The target, a DUF1737 domain-containing protein from Helicobacter pullorum: MEKEETSEYKVIENFYLKLLEKEVNDILKNGYEVLGGISICQYDGIFPNHKILYAQAMIKRIKNGNE

The starting antibody Fv: VH: EVQLVQSGAEVKKPGESLKISCKGSGYTFLSYFIHWVRQAPGQRLEWMGSIYPYDRAAAYNQKFKDRFVFSLDTSVSTAYLQISSLKAEDTAVYYCAREKRGSLLYWGQGTTVTVSS VL: DIQMTQSPSSVSASVGDRVTITCSASQGISSYLNWYQQKPGKAPKLLIYHVSSLESGVPSRFSGSGSGTDFTLTISSLQPEDFATYYCQYLGKTPITFGGGTKLEIK

Structure prediction before any mutation:
């Protein structure tokens, strides 16, 4: 039997670290936890000021009756 | 839960101005690009430009840069499209859309603008 | 500017048919190629993002493929609710461009 620990995986991403922090903190209030550290990459987008993307993986473990 | 709700239909005469609103809810308004897209009757979708609410960085399709202005009121999570000196060719449905990872996932319901003498 | 050319401009098909719609870019593009469905009087709905990724809630009969300049949207078994206009869209370069649309009609 597979346990009801099926996880909800979410990636939060932003061009600004301060906005990433805000969104991560909001998601932490919803039963998610961080999975690993922040990732940083070049973003090949259309705006010259948005060339770095910050991302944080988040995971929520879901169990019966814990709603 | 993510919703973009636009202001209602407008009927205008040439030379007038209008301002279309797009109110976002269910997400962090500052964190996502808002795009404006128009569709004239029977025509393809046409990108007008986009704006990033946090830093107000904006890009306009060159076709629209003279009479079309993007603005924001972040205190009420609302983007605006202002059109001045309206022409009959501005008759169209105007959409706002929120970008996620290089695609337009969430769309407003559209605002029908009719410009006729 | 990158031009997106869709073909056919319209197609008439029956429920159960396989339908393929193509989108050609005027030059090689990255994988930021998306497909939208639009029904009369409604906003477009995202179906496929980044060439081949199926958006959540979109039926598996929809699929996308392609690279370089040539991309396709396929509906493997047409359903009554699939009669709509379909647009491709490239978001990797400004101005962001949409294809001319493909109107899918019931035969």
């Amino acid at each position: 039997m597979e346990k009801e620990e099926t996880s909800e995986y979410k990636v939060i991403e932003n061009f600004y670290l301060k906005l990433l922090e805000k969104e991560v903190n909001d998601i932490l209030k919803n039963g998610y936890e961080v999975l690993g550290g922040i990732s940083i990459c070049q973003y090949d987008g259309i705006f010259p000021n948005h060339k770095i993307l910050y991302a944080q993986a988040m995971i929520k473990r879901i169990k019966n009756g814990n709603e | 839960e993510v919703q973009l709700v636009q202001s209602g239909a407008e009927v205008k005469k040439p030379g007038e101005s209008l301002k279309i609103s797009c109110k976002g809810s269910g997400y962090t308004f500052l964190s996502y690009f808002i795009h404006w897209v128009r569709q004239a009757p029977g025509q393809r979708l046409e990108w007008m430009g986009s704006i990033y609410p946090y830093d107000r960085a904006a890009a306009y399709n060159q076709k629209f840069k003279d009479r079309f202005v993007f603005s924001l009121d972040t205190s009420v999570s609302t983007a605006y499209l202002q059109i001045s000196s309206l022409k009959a060719e501005d008759t169209a449905v105007y959409y706002c859309a929120r970008e996620k990872r290089g695609s337009l996932l969430y769309w407003g319901q559209g605002t029908t603008v009719t410009v006729s003498s | 500017d990158i031009q997106m050319t869709q073909s056919p401009s319209s197609v008439s098909a029956s429920v159960g048919d396989r339908v393929t719609i193509t989108c050609s870019a005027s030059q090689g593009i990255s994988s930021y190629l998306n497909w939208y469905q639009q029904k009369p009087g409604k906003a477009p709905k995202l179906l496929i993002y980044h060439v081949s990724s199926l958006e959540s809630g979109v039926p598996s009969r929809f699929s996308g493929s392609g690279s370089g300049t040539d991309f396709t949207l396929t509906i493997s078994s047409l359903q009554p609710e699939d009669f709509a206009t379909y647009y491709c869209q490239y978001l990797g370069k400004t101005p962001i461009t949409f294809g001319g649309g493909t109107k899918l009609e019931i035969k």

Each chain is numbered sequentially. H: and L: mark the antibody's heavy and light chains, and residues without a prefix belong to the target. All structures and outcomes here are model predictions, untested by experiment.

The site includes strand residues E13 and N14, loop residues F15 and Y16, and a helix bearing L19 and E23. Another loop supplies I46, F47 and H50. The heavy chain covers most of this surface, while CDR-L3 meets I46. Each trial modifies the parent, the best design so far.

Trial 1 makes the changes H:Y52E/L:Y32I. In CDR-H2, H:Y52 hydrogen-bonds to N14 and lies against F15, Y16 and H50, while L:Y32 in CDR-L1 grazes Y43 and D44. Carrying both changes, the antibody is predicted to be a weaker binder than the parent. No reliable pose emerges. A carboxylate may suit the aromatic cluster poorly, though neither change is tested alone.

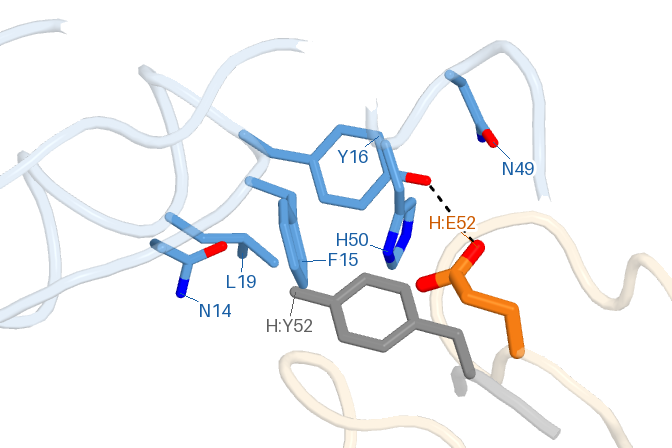
H:Y52E near N14, F15, Y16 and H50, with the old side chain gray, the new one orange and target residues blue. Only one of the repeated predictions is pictured each time, with dashes for its possible hydrogen bonds; the text counts only contacts that most of the models share.

Trial 2 introduces H:T28I in CDR-H1, where threonine has no lasting target contact. In silico, this looks like an upgrade, and it becomes the parent. Isoleucine reaches K22 and E23, although H:A59 loses contact with F47. The likely gain is nonpolar packing against the hydrocarbon stems of these charged helix residues.

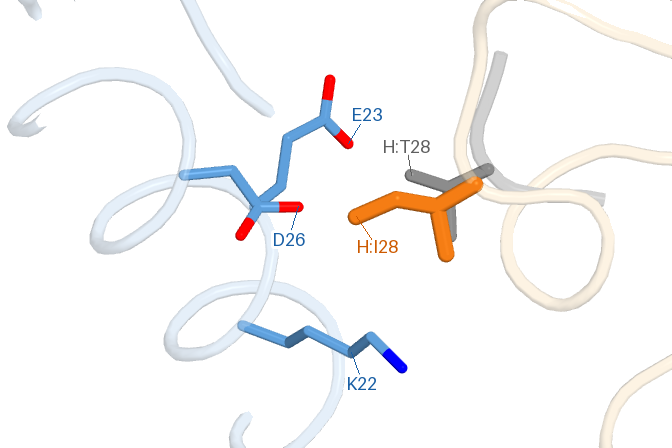
H:T28I beside K22, E23 and D26.

Trial 3 combines H:Y54R/H:A57S in CDR-H2. The tyrosine rests on Y16 and L19, and the alanine on F47. As a result of the pair, much predicted affinity is lost. The complex cannot be placed with confidence. Both changes bring more polar groups to hydrophobic contacts, so either could be responsible.

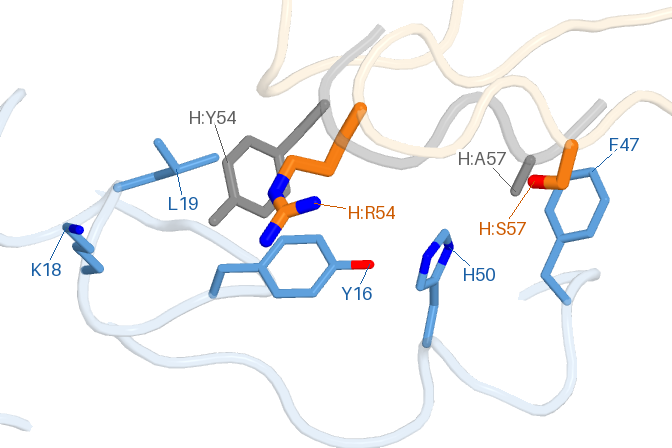
H:Y54R/H:A57S with Y16, K18, L19 and F47.

Trial 4 tests H:Y52F, removing the hydroxyl from the residue that bonds to N14 and contacts F15, Y16 and H50. Predicted recognition of the target is better, and the change is kept. Phenylalanine retains the three ring contacts and adds L19, while both this position and H:S31 give up a hydrogen bond to N14. Nonpolar fit apparently matters more here than those bonds.

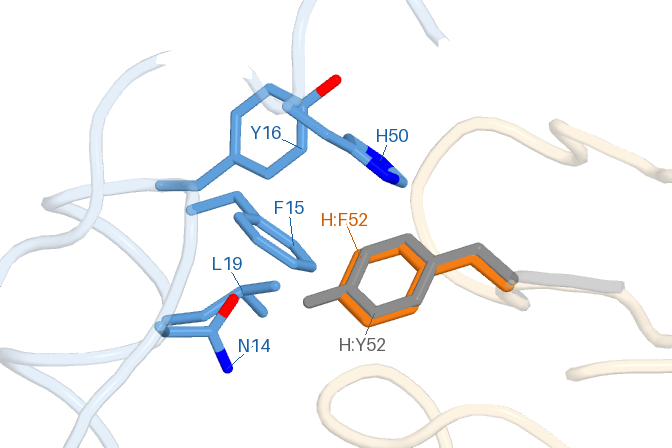
H:Y52F among N14, F15, Y16, L19 and H50.

Trial 5 makes H:I28M/H:F33L/H:A57G. H:I28 touches K22 and E23, H:F33 in CDR-H1 touches F15, F47 and H50, and H:A57 touches F47. The set is predicted to make the antibody bind worse. Methionine preserves the helix contacts, but leucine keeps only F47 and glycine scarcely reaches it. Thinner packing around the target's rings is a plausible cause.

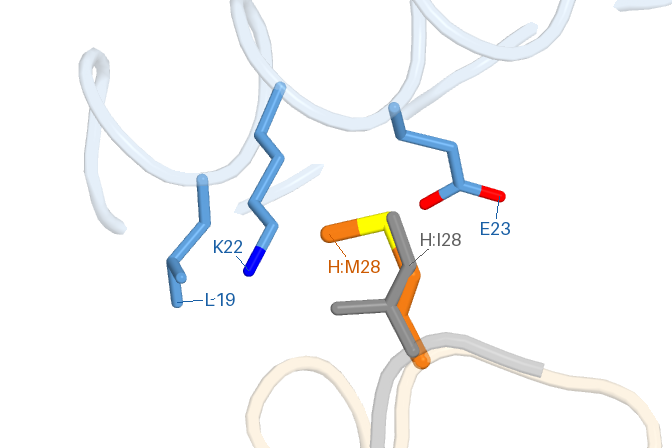
H:I28M beside L19, K22 and E23.

Trial 6 introduces H:K100Y/H:G102K at two CDR-H3 positions without persistent target contacts. The variant is predicted to bind more strongly, and it becomes the parent. H:Y100 only brushes V11, whereas H:K102 lies along Y43 and hydrogen-bonds to the D44 backbone. Lysine's long stem and terminal amine seem suited to this loop, but its contribution is not isolated.

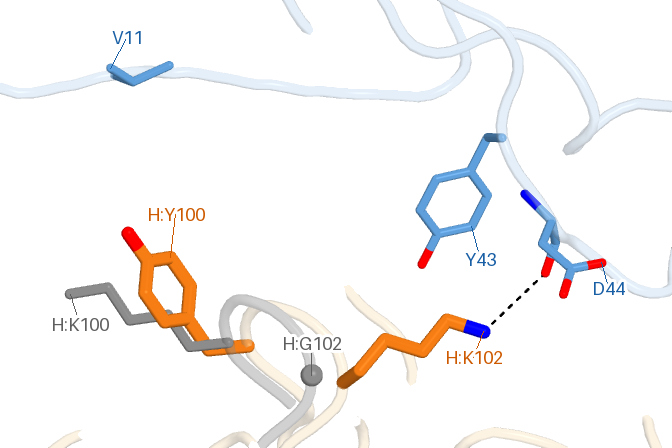
H:K100Y/H:G102K with V11, Y43 and D44.

Trial 7 tests H:S31M in CDR-H1, where serine bonds to N14 through a backbone hydrogen bond. Carrying methionine, the antibody is expected to be a far weaker binder than the parent. The bond survives, and new contacts form with N14, L19 and E23, so the contacts do not explain the loss. The space may simply favor a small residue.

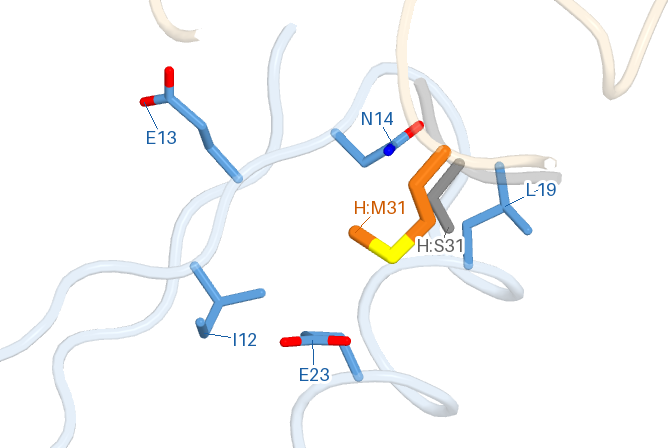
H:S31M near N14, L19 and E23.

Trial 8 combines H:S31M/H:F52S/H:K102Y. The original residues provide, respectively, the N14 bond, the contacts with F15, Y16, L19 and H50, and the hold on Y43 and D44. Computationally, this looks like a major downgrade. The pose shifts: H:M31 meets K22 and E23, while H:I28 and H:Y32 lose their helix contacts. H:S52 bonds to Y16 and touches F47, and H:Y102 keeps only Y43. H:S31M is already costly alone, so the effect of the others is uncertain.

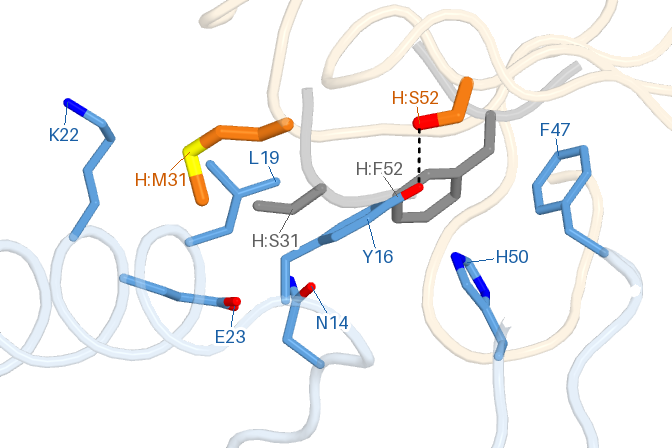
H:S31M/H:F52S with N14, Y16, K22, E23 and F47.

Trial 9 makes H:Y32L/H:A58I/H:A59Y. In CDR-H1, H:Y32 touches and hydrogen-bonds to E23; in CDR-H2, both alanines skim F47, and H:A59 also skims I46. With these changes, predicted affinity falls sharply. H:Y59 contacts F47, P48 and H50 and bonds to N49, and other residues gather around F47 as H:A57 leaves it. Neither H:L32 nor H:I58 holds the target. The added loop contacts may fail to repay the lost E23 bond.

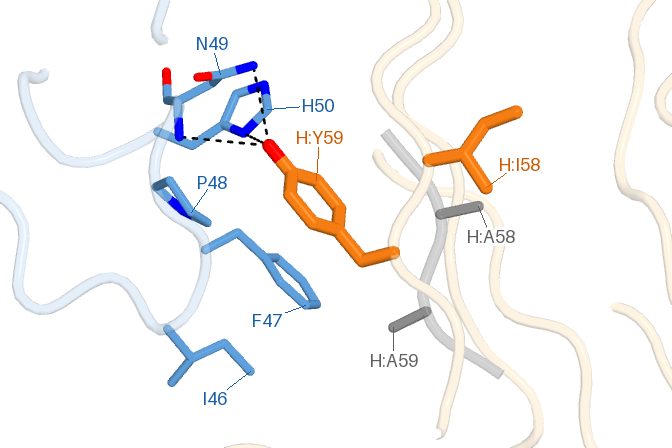
H:A58I/H:A59Y beside I46, F47, P48, N49 and H50.

Trial 10 tests H:R101H in CDR-H3. Arginine bonds to the V11 backbone and forms a salt bridge with E13. Modelled recognition is essentially intact, and the parent stays. Histidine keeps the backbone bond, touches both residues and hydrogen-bonds to E13, suggesting that a polar partner can substitute for a full positive charge.

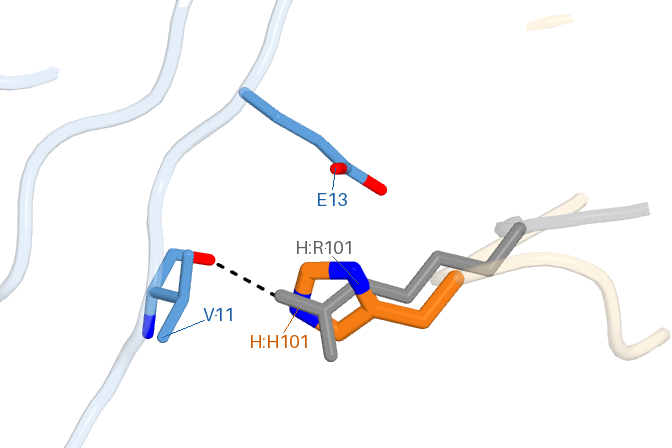
H:R101H with V11 and E13.

Trial 11 introduces H:D55T/H:A57L/H:A59V in CDR-H2. H:D55 lies against Y16 and hydrogen-bonds to Y16 and H50; H:A57 contacts F47, and H:A59 lightly touches I46 and F47. The prediction is much worse binding. H:T55 still touches Y16, H:L57 meets F47, H:V59 meets I46, and H:S31 gains a bond to N14. Both aspartate bonds disappear, however, which may outweigh the hydrophobic additions.

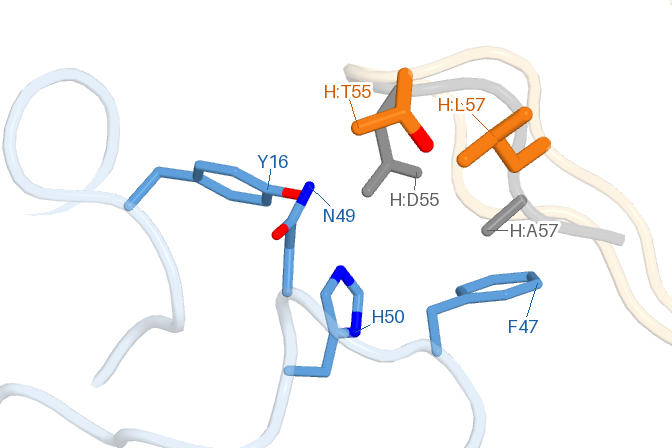
H:D55T/H:A57L near Y16, F47 and H50.

Trial 12 pairs H:F52K/H:R101K, replacing the ring against F15, Y16, L19 and H50 and the arginine that engages V11 and E13. This variant is expected to bind far less strongly. Its pose is too uncertain to assign contacts. Charge in the aromatic cluster is again a suspect, although H:R101K may contribute.

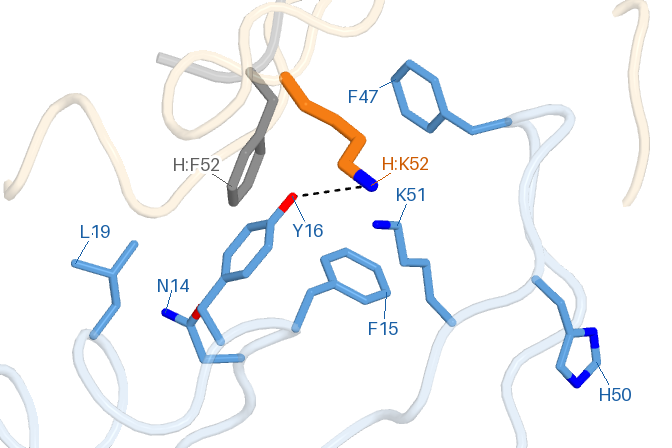
H:F52K among F15, Y16, L19 and H50.

Trial 13 makes H:Y54D alone, at the tyrosine spanning Y16 and L19. With aspartate, the antibody is predicted to be a much weaker binder. L19 remains in contact but Y16 does not, and H:S31 trades its backbone bond to N14 for another hydrogen bond to that residue. A short, charged side chain presumably cannot cover this hydrophobic patch as a ring does.

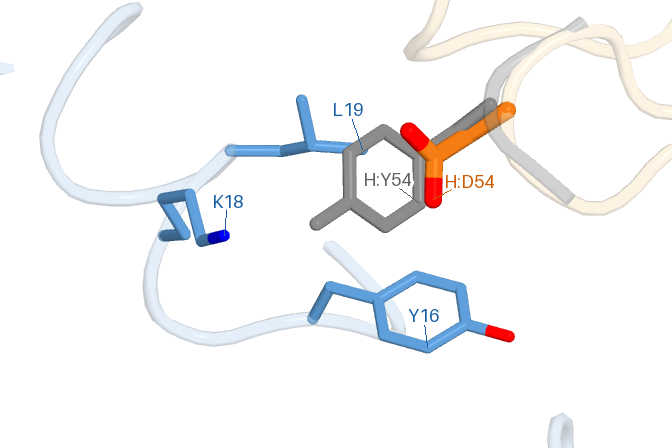
H:Y54D near Y16, K18 and L19.

Trial 14 combines H:L30N/L:L91D/L:P95Y. H:L30 in CDR-H1 rests on L19, while the two CDR-L3 residues make no sustained target contact. In silico, this is an upgrade, and all three are carried forward. H:N30 only grazes L19, and neither new light-chain residue engages the target. Instead, the unchanged L:K93 now contacts D44 and I46 and forms a salt bridge with D44. The gain may be indirect, through a reshaped CDR-L3, but no single change can be credited.

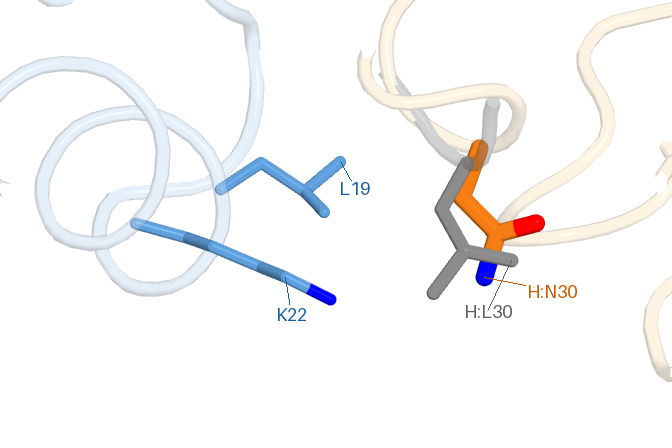
H:L30N beside L19 and K22.

Trial 15 introduces H:S31Y/H:Y54L/L:K93Y. The old residues supply the N14 bond, the cover over Y16 and L19, and the contacts with D44 and I46, respectively. As a result, expected affinity drops steeply. No dependable pose is found. Enlarging the serine, removing the ring and abolishing the salt bridge could each contribute.

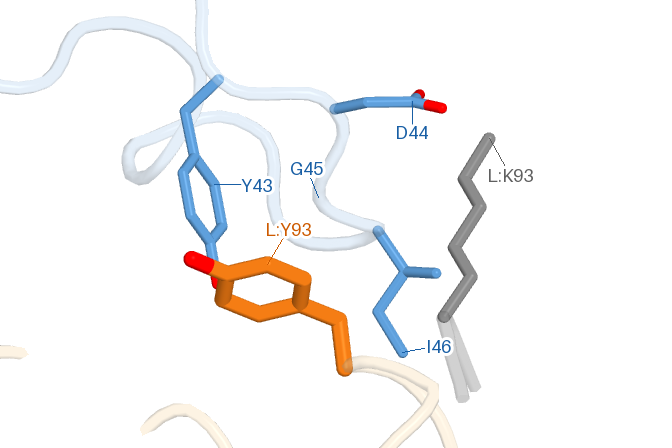
L:K93Y near Y43, D44 and I46, with the variant laid onto the parent's pose.

Trial 16 isolates H:S31Y, again replacing the serine bonded to N14. Predicted recognition is far poorer. Tyrosine touches L19 but loses the N14 bond, and H:I28 and H:Y32 release the helix, while H:F33 and H:E99 pick up Y43. Together with the methionine result, this suggests that bulk at H:31 disturbs the fit beside the helix.

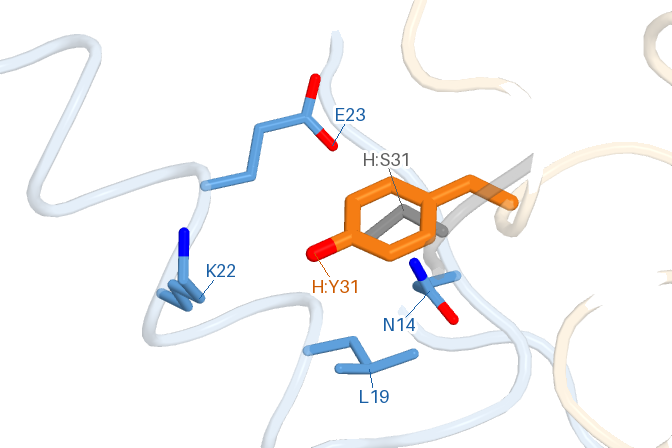
H:S31Y near N14, L19, K22 and E23.

Trial 17 tests H:D55S, at the aspartate bonded to Y16 and H50. The change is predicted to make the antibody bind much worse. Serine makes only glancing contact with either, and L:K93 slips off I46. Like threonine, it fails to preserve the two bonds, which probably need the carboxylate's reach and paired oxygens.

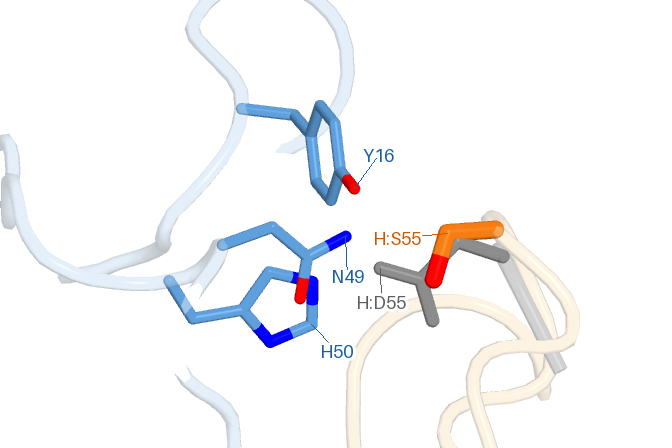
H:D55S near Y16, N49 and H50.

Trial 18 pairs H:I28L/L:E55Q. H:I28 lies against K22 and E23, while L:E55 in CDR-L2 has no regular target contact. The variant is expected to bind about as strongly as the parent, which is retained. Leucine makes the same helix contacts and glutamine stays uninvolved, so the exact branching at H:28 seems unimportant.

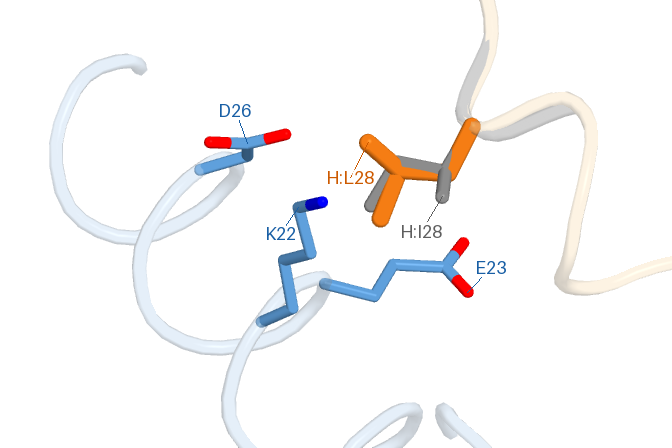
H:I28L beside K22, E23 and D26.

The best design comes from trial 14, carries H:T28I/H:L30N/H:Y52F/H:K100Y/H:G102K/L:L91D/L:P95Y, and is predicted to bind far better than the start, with a confidently modelled interface.

Its sequence: VH: EVQLVQSGAEVKKPGESLKISCKGSGYIFNSYFIHWVRQAPGQRLEWMGSIFPYDRAAAYNQKFKDRFVFSLDTSVSTAYLQISSLKAEDTAVYYCAREYRKSLLYWGQGTTVTVSS VL: DIQMTQSPSSVSASVGDRVTITCSASQGISSYLNWYQQKPGKAPKLLIYHVSSLESGVPSRFSGSGSGTDFTLTISSLQPEDFATYYCQYDGKTYITFGGGTKLEIK

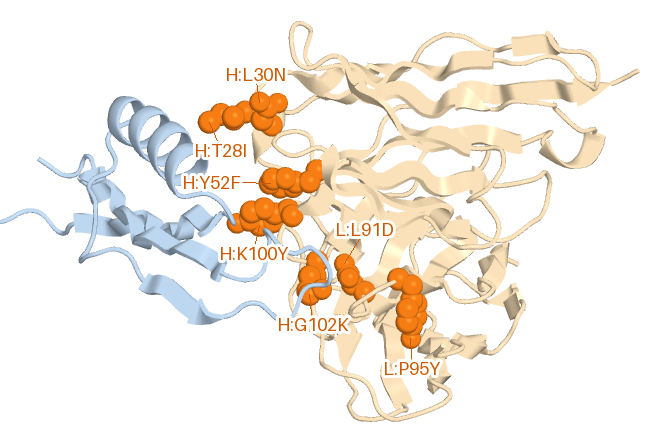
The final complex, with the target pale blue, the antibody pale orange and side chains that differ from the start as orange spheres.

The predictions favor an aromatic core against F15, Y16, L19, F47 and H50, with phenylalanine at H:52, tyrosine at H:54 and aspartate at H:55 bonding to Y16 and H50. H:F33 and H:A57 complete this surface, although they are changed only in combinations. Along the helix, the favored arrangement is an aliphatic residue at H:28 against K22 and E23, a small H:S31 bonded to N14, and H:Y32 bonded to E23.

At the edges, arginine or histidine serves at H:101 near V11, while L:K93 pairs with D44 and joins L:T94 against I46. H:K102 arrives with a predicted gain, but its contacts are not among the firm ones in the final complex. The predictions argue against bulk at H:31, charge at H:52 or H:54, and small hydroxyl side chains at H:55. Extra contacts alone are a poor guide, especially when they displace those already holding the helix and the aromatic cluster.